Substitutions in a nanobody designed against a Streptomyces DUF3151 protein

The target is a DUF3151 domain-containing protein from an unclassified Streptomyces.

Target sequence: MAIHQNLLGDVPPTHLPEEPEPRELLASGTPATEVAAKFPASSLPWALLADESFEAGDPVASYAYARTGYHRGLDALRRNGWKGHGPVPWEHEPNRGFLRALHALARAAQAIGETEEYERCSDFLRDSSPTAAQTLG

Starting nanobody, numbered sequentially rather than by an antibody scheme: QVQLQESGGGLVQAGGSLRLSCAASGSIFRFYSRGWYRQAPGKLRELVAAINYSGIIVYADSVKGRFTISRDNAKNTVYLQMNSLKAEDTAVYYCNARTRPRRKKTDYWGQGTQVTVSS

Predicted structure:
């Protein structure tokens, strides 16, 4: 009997744990490169590096940083009960590093002409958090 | 080169509110952070609240739920709304701008504004 698979519409949201140190350092102006080096498993500093590189006109560097933050976020989601799908609410602040990285990855993929990855990441962002897609979008 | 001007401090009864303002003049690097720190007599300067260019905010635990940092980019100004003030909030409040061109730390500080909360 496989009850779990029939509850896709009932998949509970995934809420990542608080990461107060990386957030405090970034908010108070520590360079994202320093924070990424100190907390390489945190998605948020990688997402900010992706934003900074994209604005500087380097979409390939932005892609690399976004990819790193995205995969760090996937690792964290899986450790916290995420089953490969379901809500990752923007309203839960600790989820925002992953959602920012996923958005940045879609943006960088589009900029370099990787259309299928752009579409995949965009759909994934929307499926994970409609609020994030609208806010970042 | 960057000058910061605080305003809005003063004497207020416990439970009251104040809004601090920090206007910046001069050129601020695009990837900035702006913040409020405070220093009570005999204590070290401590972070109260900060906001960076991407909108990431942090608050000290002692002020969460009572204080709100915000910004008005058109006026190059950050604000600290301080509600439900306690005697323990009495301090000189300093605003800060931190810029990070090419990984150099560059901090700019205001002169400070006194906040006094009477019991």
């Amino acid at each position: 009997m496989a009850i779990h698979q029939n509850l896709l519409g009932d998949v509970p949201p995934t809420h990542l744990p608080e990461e107060p140190e990386p957030r405090e350092l970034l908010a108070s102006g520590t360079p994202a490169t320093e924070v990424a080096a100190k907390f390489p498993a945190s998605s948020l500093p990688w997402a900010l590096l992706a934003d900074e590189s994209f604005e500087a006109g380097d979409p390939v560097a932005s892609y690399a940083y976004a990819r790193t933050g995205y995969h760090r976020g996937l690792d964290a989601l899986r450790r916290n009960g995420w089953k490969g799908h379901g809500p990752v609410p923007w309203e839960h602040e600790p989820n925002r590093g992953f959602l920012r990285a996923l958005h940045a990855l879609a943006r960088a993929a589009q900029a370099i002409g990787e259309t299928e990855e752009y579409e995949r990441c965009s759909d994934f962002l929307r499926d994970s958090s409609p609020t994030a897609a609208q806010t970042l979008g | 080169q960057v000058q910061l001007q605080e305003s809005g401090g003063g004497l207020v009864q416990a439970g009251g509110s104040l809004r601090l303002s920090c206007a910046a003049s001069g050129s601020i690097f695009r990837f900035y952070s702006r913040g409020w720190y405070r220093q009570a007599p005999g204590k070290l300067r401590e972070l109260v609240a900060a906001i960076n260019y991407s909108g990431i905010i942090v608050y000290a635990d002692s002020v969460k739920g009572r204080f709100t940092i915000s910004r008005d980019n058109a006026k190059n100004t950050v604000y600290l709304q301080m509600n439900s003030l306690k005697a323990e909030d009495t301090a000189v409040y300093y605003c800060n701008a931190r810029t990070r061109p090419r990984r150099k730390k560059t901090d700019y500080w205001g002169q400070g504004t006194q906040v006094t909360v009477s019991s």

All structures and outcomes described here are model predictions, not experimental results.

If S33->T and R98->S were made together in the starting nanobody, binding would probably be severely compromised. In this parent, S33 of CDR1 hydrogen bonds to the backbone of target A27 and G29 and rests against S28, while R98 of CDR3 hydrogen bonds to the S28 backbone and lies against G29. The mutant cannot be placed reliably on the target. Threonine may crowd this junction of helix and loop, or serine may be too short to replace arginine, but the two effects are not separated.

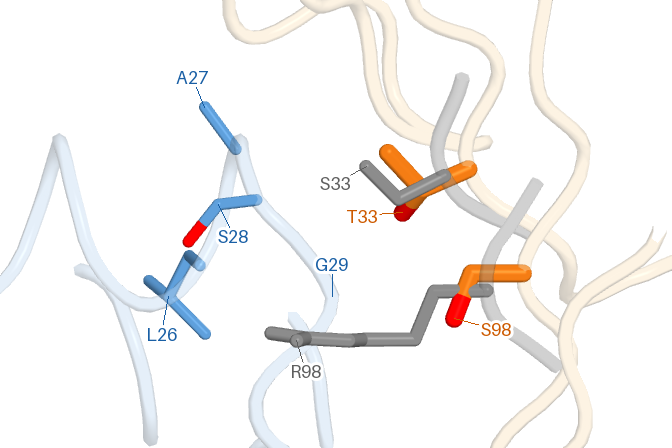
S33->T and R98->S beside target L26, A27, S28 and G29, with old side chains in gray, new ones in orange and target residues in blue. Each close-up shows one of several predicted models, with close polar atoms joined by dashes; the text counts only contacts that most of the models share.

Applied to the same parent, S33->T with N52->Y is predicted to be highly detrimental. N52, in CDR2, hydrogen bonds to the backbone of target L26 and fits against L26 and A27, a space that a tyrosine ring may overfill. No dependable binding mode emerges. Since both mutants so far contain T33, that substitution is suspect, although neither isolates it.

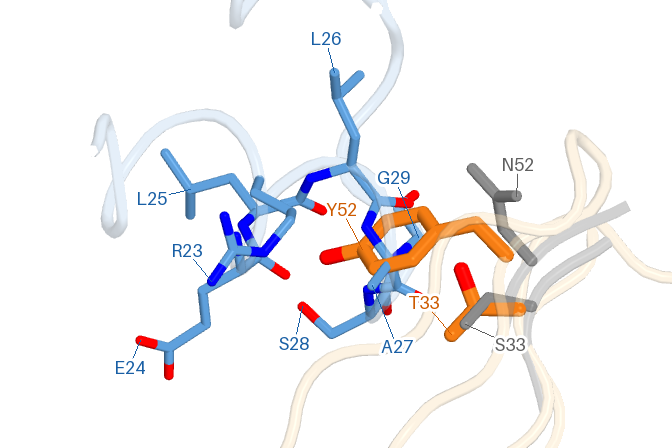
N52->Y and S33->T, laid onto the parent's pose, beside target residues R23 through G29.

There is reason to expect that R103->G makes binding neither stronger nor weaker. Neither residue at this CDR3 position touches the target consistently. Contacts do shift in CDR1: Y32 gains contacts with target G29, A32 and E52, while F31 leaves target E52 and E55 and S33 loses its bond to the A27 backbone. The exchange brings no evident advantage, and the parent is kept.

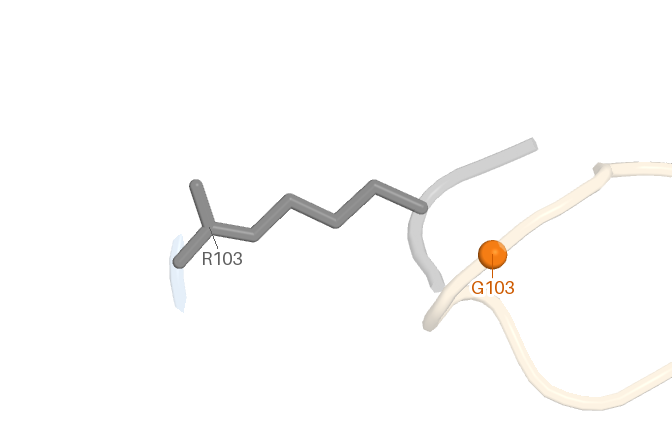
R103->G, with the parent laid onto the mutant's pose and no target residue near enough to draw.

For predicted binding, R98->K with K105->I is beneficial. K98 preserves the hydrogen bond to the target S28 backbone and the contact with G29. Further along CDR3, K105 has no stable partner, whereas I105 rests on target P31, whose nonpolar ring suits an aliphatic side chain. Binder Y32 also settles against G29 and P31 and bonds to the target A32 backbone, as the F31 contacts and the bond from S33 to A27 disappear. Better coverage of P31 is a plausible cause, though neither substitution can be credited alone. This mutant becomes the parent.

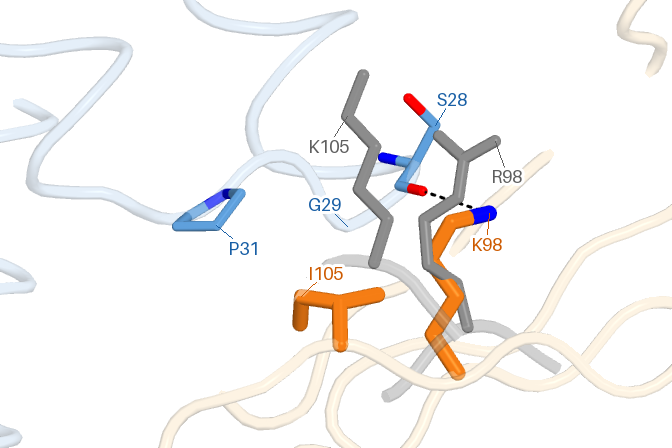
R98->K and K105->I beside target S28, G29 and P31.

By the model's reckoning, the mutant combining A50->T and Y53->G is a far weaker binder than the parent. Both positions are in CDR2, where A50 sits against target A27 and S28 and Y53 both lies against and hydrogen bonds to target E52. The mutant finds no convincing pose. Added bulk at a close contact and removal of the tyrosine side chain could each be responsible.

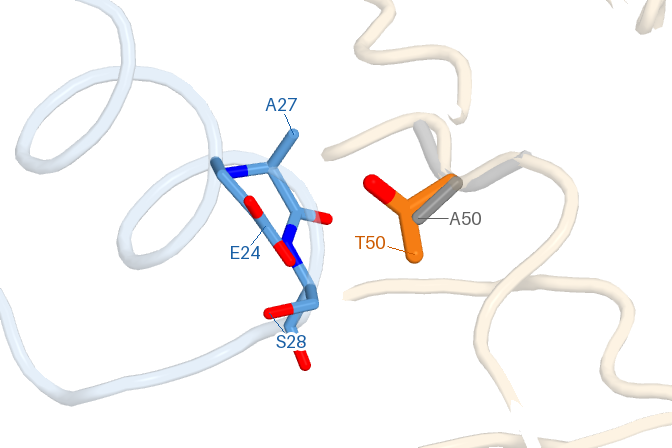
A50->T, laid onto the parent's pose, beside target E24, A27 and S28.

As a result of R34->T, predicted affinity holds. This CDR1 position makes no lasting contact with the target as either arginine or threonine, which probably explains why its length and charge are dispensable. The neighboring S33 regains its hydrogen bond to the target A27 backbone without a clear benefit, and the substitution is not retained.

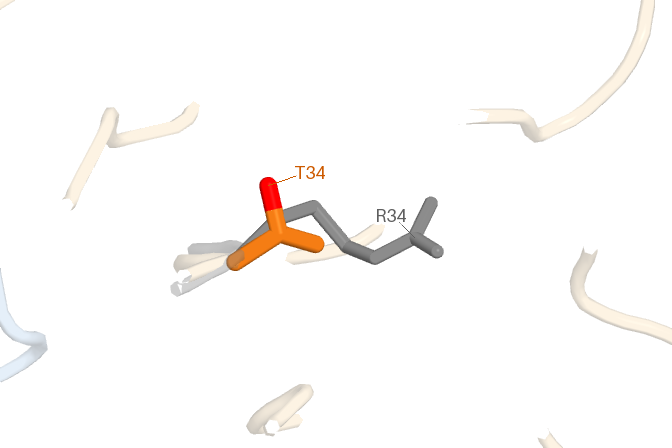
R34->T, with no target residue within drawing range.

If V58->P were introduced, binding would probably be greatly impaired. V58 of CDR2 leans on the target helix at E24 and A27, and with proline the model cannot settle on a complex. Proline removes a backbone hydrogen bond donor and restricts the chain's conformation, so it may distort the strand that presents this part of CDR2.

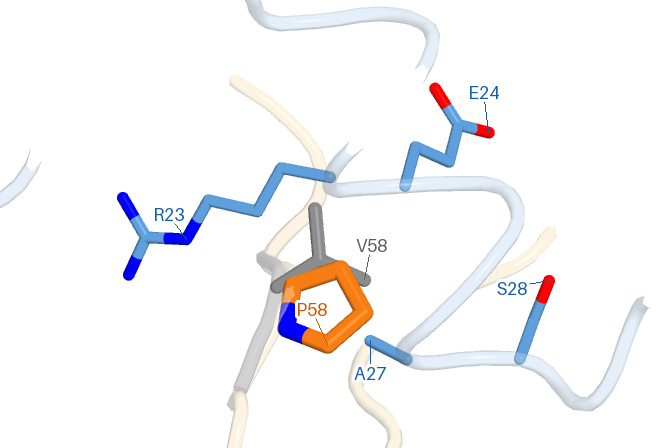
V58->P, laid onto the parent's pose, beside target R23, E24, A27 and S28.

Applied to the current parent, which carries K98 and I105, R103->G is predicted to be neutral. Again neither side chain engages the target steadily. The same outcome in two backgrounds suggests that this CDR3 position contributes little to recognition, and the parent keeps R103.

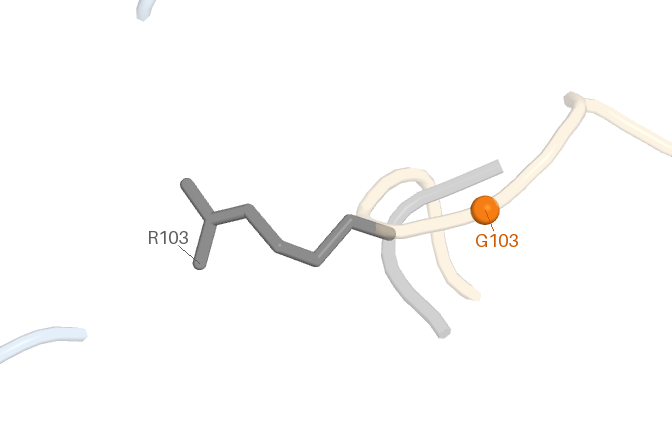
R103->G, with no target residue close enough to be shown.

There is reason to expect that N52->T makes binding much weaker. The parent's asparagine hydrogen bonds to the target L26 backbone while fitting against L26 and A27, and the mutant has no reliable pose. Threonine is polar too, but shorter and branched near the backbone. The site therefore seems to need the reach and shape of the asparagine amide, a reading also compatible with the earlier mutant containing Y52.

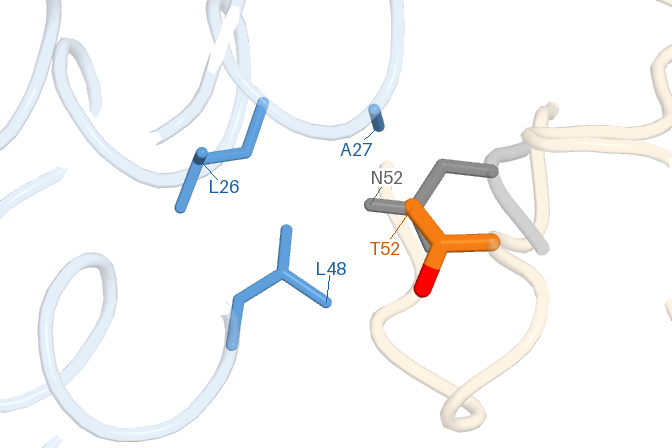
N52->T beside target L26, A27 and L48.

For modelled binding, I56->K is very harmful. I56 of CDR2 nestles among target A27, L44 and L48, a hydrophobic patch between helices. With lysine there, no credible complex is obtained. The likely reason is that a charged, flexible side chain fills the patch poorly and is costly to remove from water.

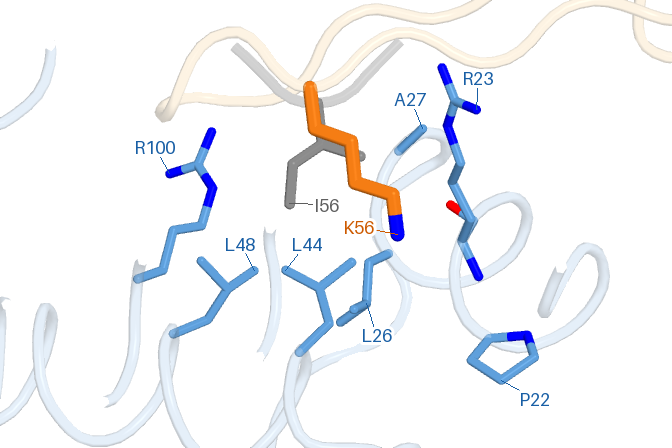
I56->K, laid onto the parent's pose, beside target P22, R23, L26, A27, L44, L48 and R100.

By the model's reckoning, the Y53->N mutant is a weaker binder than the parent. Y53 lies against target E52 and hydrogen bonds to it, whereas N53 has no persistent contact, and the hydrogen bond from binder Y32 to E52 is lost as well. Asparagine can donate hydrogen bonds but is apparently too short to reach this glutamate.

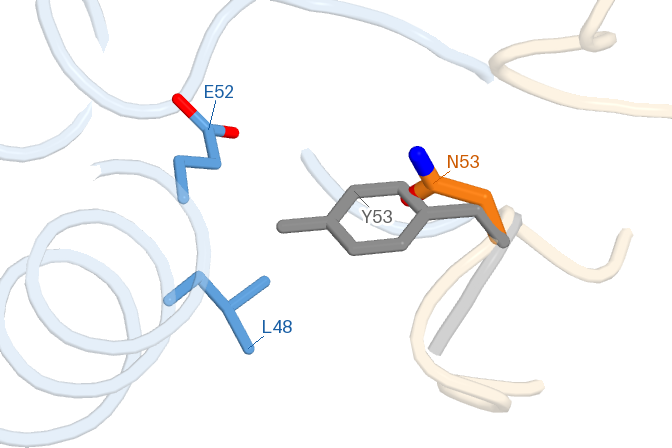
Y53->N beside target L48 and E52.

As a result of S54->I and V58->A, predicted affinity is essentially unchanged. In CDR2, S54 hydrogen bonds through its backbone to target R100, while I54 instead presses against target L48 and R100. A58 keeps the valine's contact with target E24 but not with A27. Nearby, binder I56 trades L48 for L26, and Y53 no longer lies against E52. Gains and losses may cancel, and the pair is not adopted.

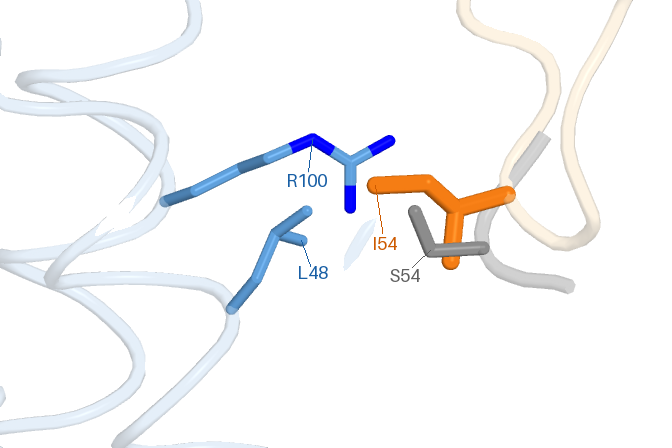
S54->I beside target L48 and R100.

If Y53->H and R100->W were made in the binder, binding would probably be unaffected. H53 keeps the hydrogen bond to target E52, though not the tyrosine's packing, suggesting that a ring-borne donor can reach where asparagine does not. Binder R100, in CDR3, forms a salt bridge with E52 in this parent, whereas W100 lies on target G29 and P31. Nonpolar contact with the loop may compensate for the lost charge pair. The parent stands.

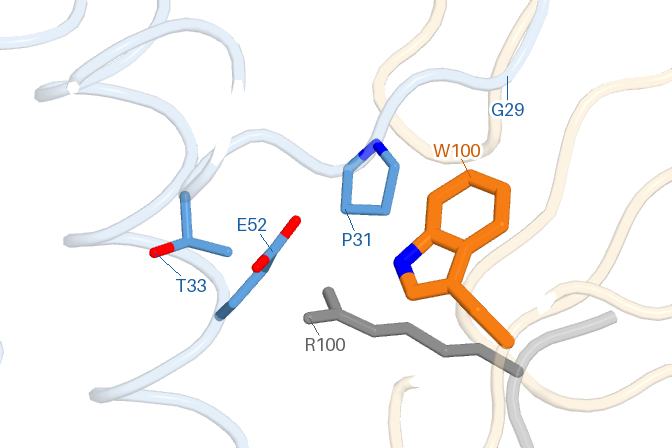
Binder R100->W beside target G29, P31, T33 and E52.

Applied to this binder, S54->A with R100->K is predicted to be beneficial. A54 retains the backbone hydrogen bond to target R100, which needs no serine hydroxyl, and binder K100 retains the salt bridge with target E52. The contacts are thus the same and do not explain the gain or assign it to either substitution. Both are carried into the new parent.

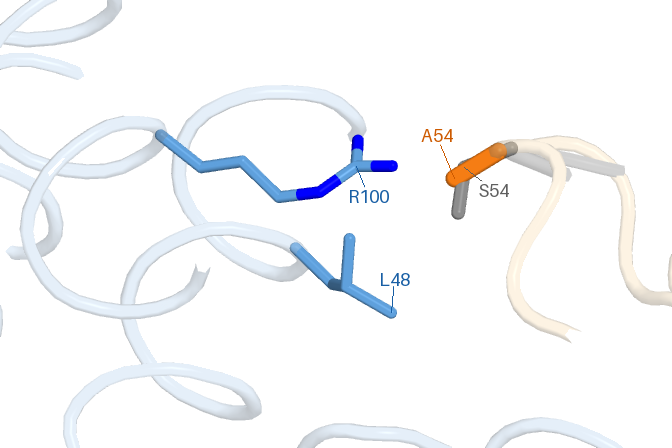
S54->A beside target L48 and R100.

There is reason to expect that V58->A alone makes binding stronger. A58 still touches target E24 but gives up A27. Around it, framework residue L47 gains contact with E24, A50 with A27, and S33 bonds to the target S28 backbone, while I56 loses L48. A smaller side chain may let the binder sit closer to the helix without the backbone constraint of proline. The earlier neutral pairing with I54 suggests that the benefit depends on context. This mutant becomes the parent.

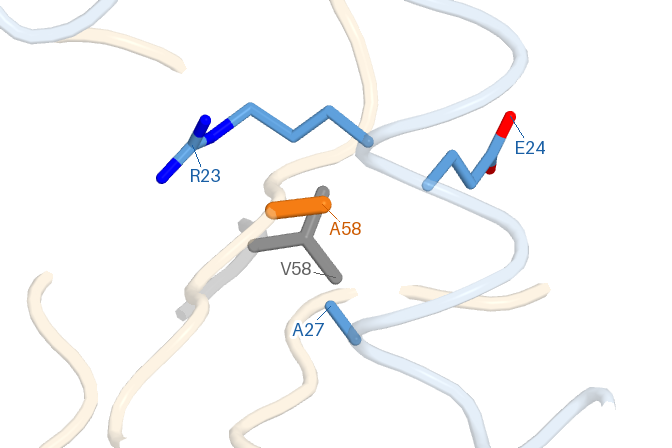
V58->A beside target R23, E24 and A27.

For predicted binding, I28->T with K100->L is inconsequential. Binder position 28, in CDR1, has no regular contact before or after. L100 gives up the salt bridge with target E52 and rests on P31, much as tryptophan does. This position appears able to use either the glutamate or the nonpolar loop surface, and the parent is unchanged.

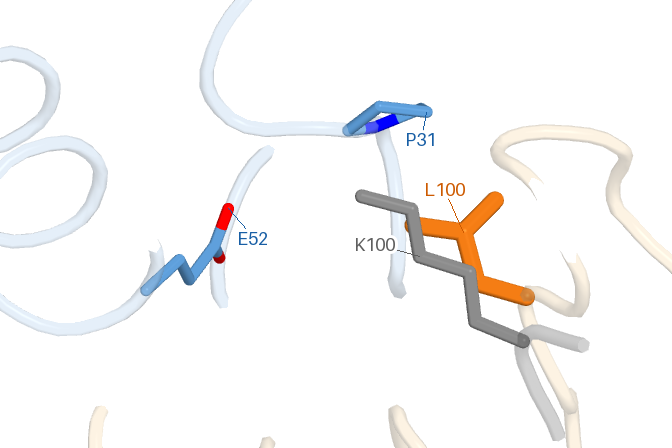
K100->L beside target P31 and E52.

By the model's reckoning, the mutant with S33->G and I56->V binds more weakly than the parent. G33 loses the serine's hydrogen bond to the target S28 backbone and only grazes A27, S28 and G29. V56 keeps target A27 and L44 but no longer reaches R23. Binder K98 gains contact with S28, while Y32 loses its bond to target E52. Either truncation could loosen the interface, and neither is kept.

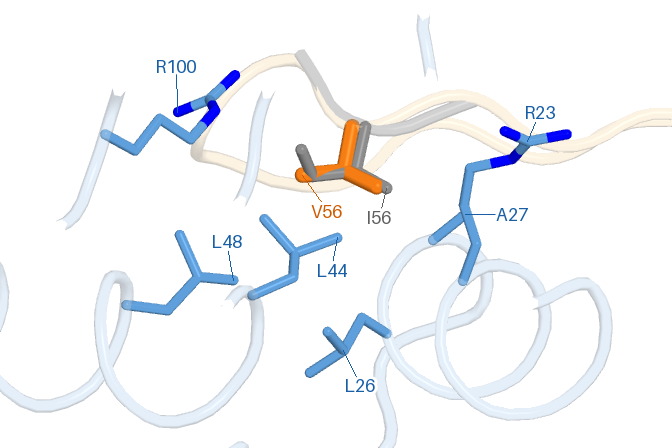
I56->V beside target R23, L26, A27, L44, L48 and R100.

The best design overall carries S54->A, V58->A, R98->K, R100->K and K105->I. It is predicted to bind far better than the starting nanobody, and its interface is modelled with confidence.

Final sequence: QVQLQESGGGLVQAGGSLRLSCAASGSIFRFYSRGWYRQAPGKLRELVAAINYAGIIAYADSVKGRFTISRDNAKNTVYLQMNSLKAEDTAVYYCNAKTKPRRKITDYWGQGTQVTVSS

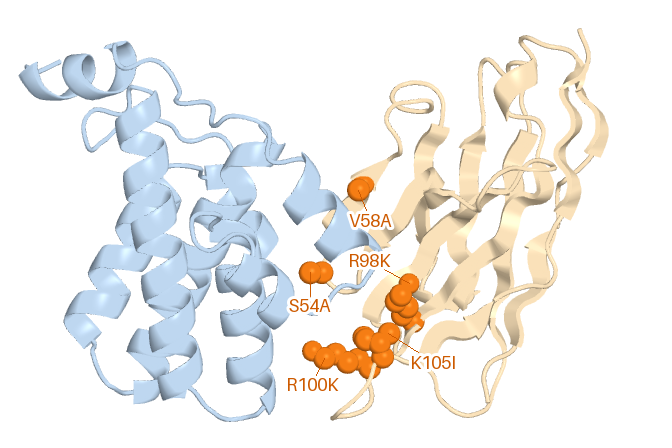
The final complex, with the target in pale blue, the binder in pale orange and the side chains that differ from the start as orange spheres.

The predictions favor a binder that fits closely over the target helix from R23 to S28 and the loop from G29 to P31. Much of this recognition involves the target's backbone, with binder N52 bonding to L26, S33 and K98 to S28, and the main chain of I57 to R23. Asparagine is preferred at position 52, and every mutant that replaces S33 fares worse, although always alongside another substitution. Small side chains at binder positions 50 and 58 appear to suit the helix face, with L47 alongside, and the main chain of A54 engages target R100.

The favored nonpolar contacts are binder I56 against target A27 and L44, and binder Y32 and I105 against P31. Target E52 is best served by donors with enough reach, here Y32, Y53 and K100, although histidine at 53 and hydrophobic residues at 100 are tolerated in paired substitutions. Binder positions 28, 34 and 103 appear to matter little. The predictions argue against lysine at 56, proline at 58, threonine at 52 and a short side chain at 53, and they advise caution with added bulk at 33, 50 and 52.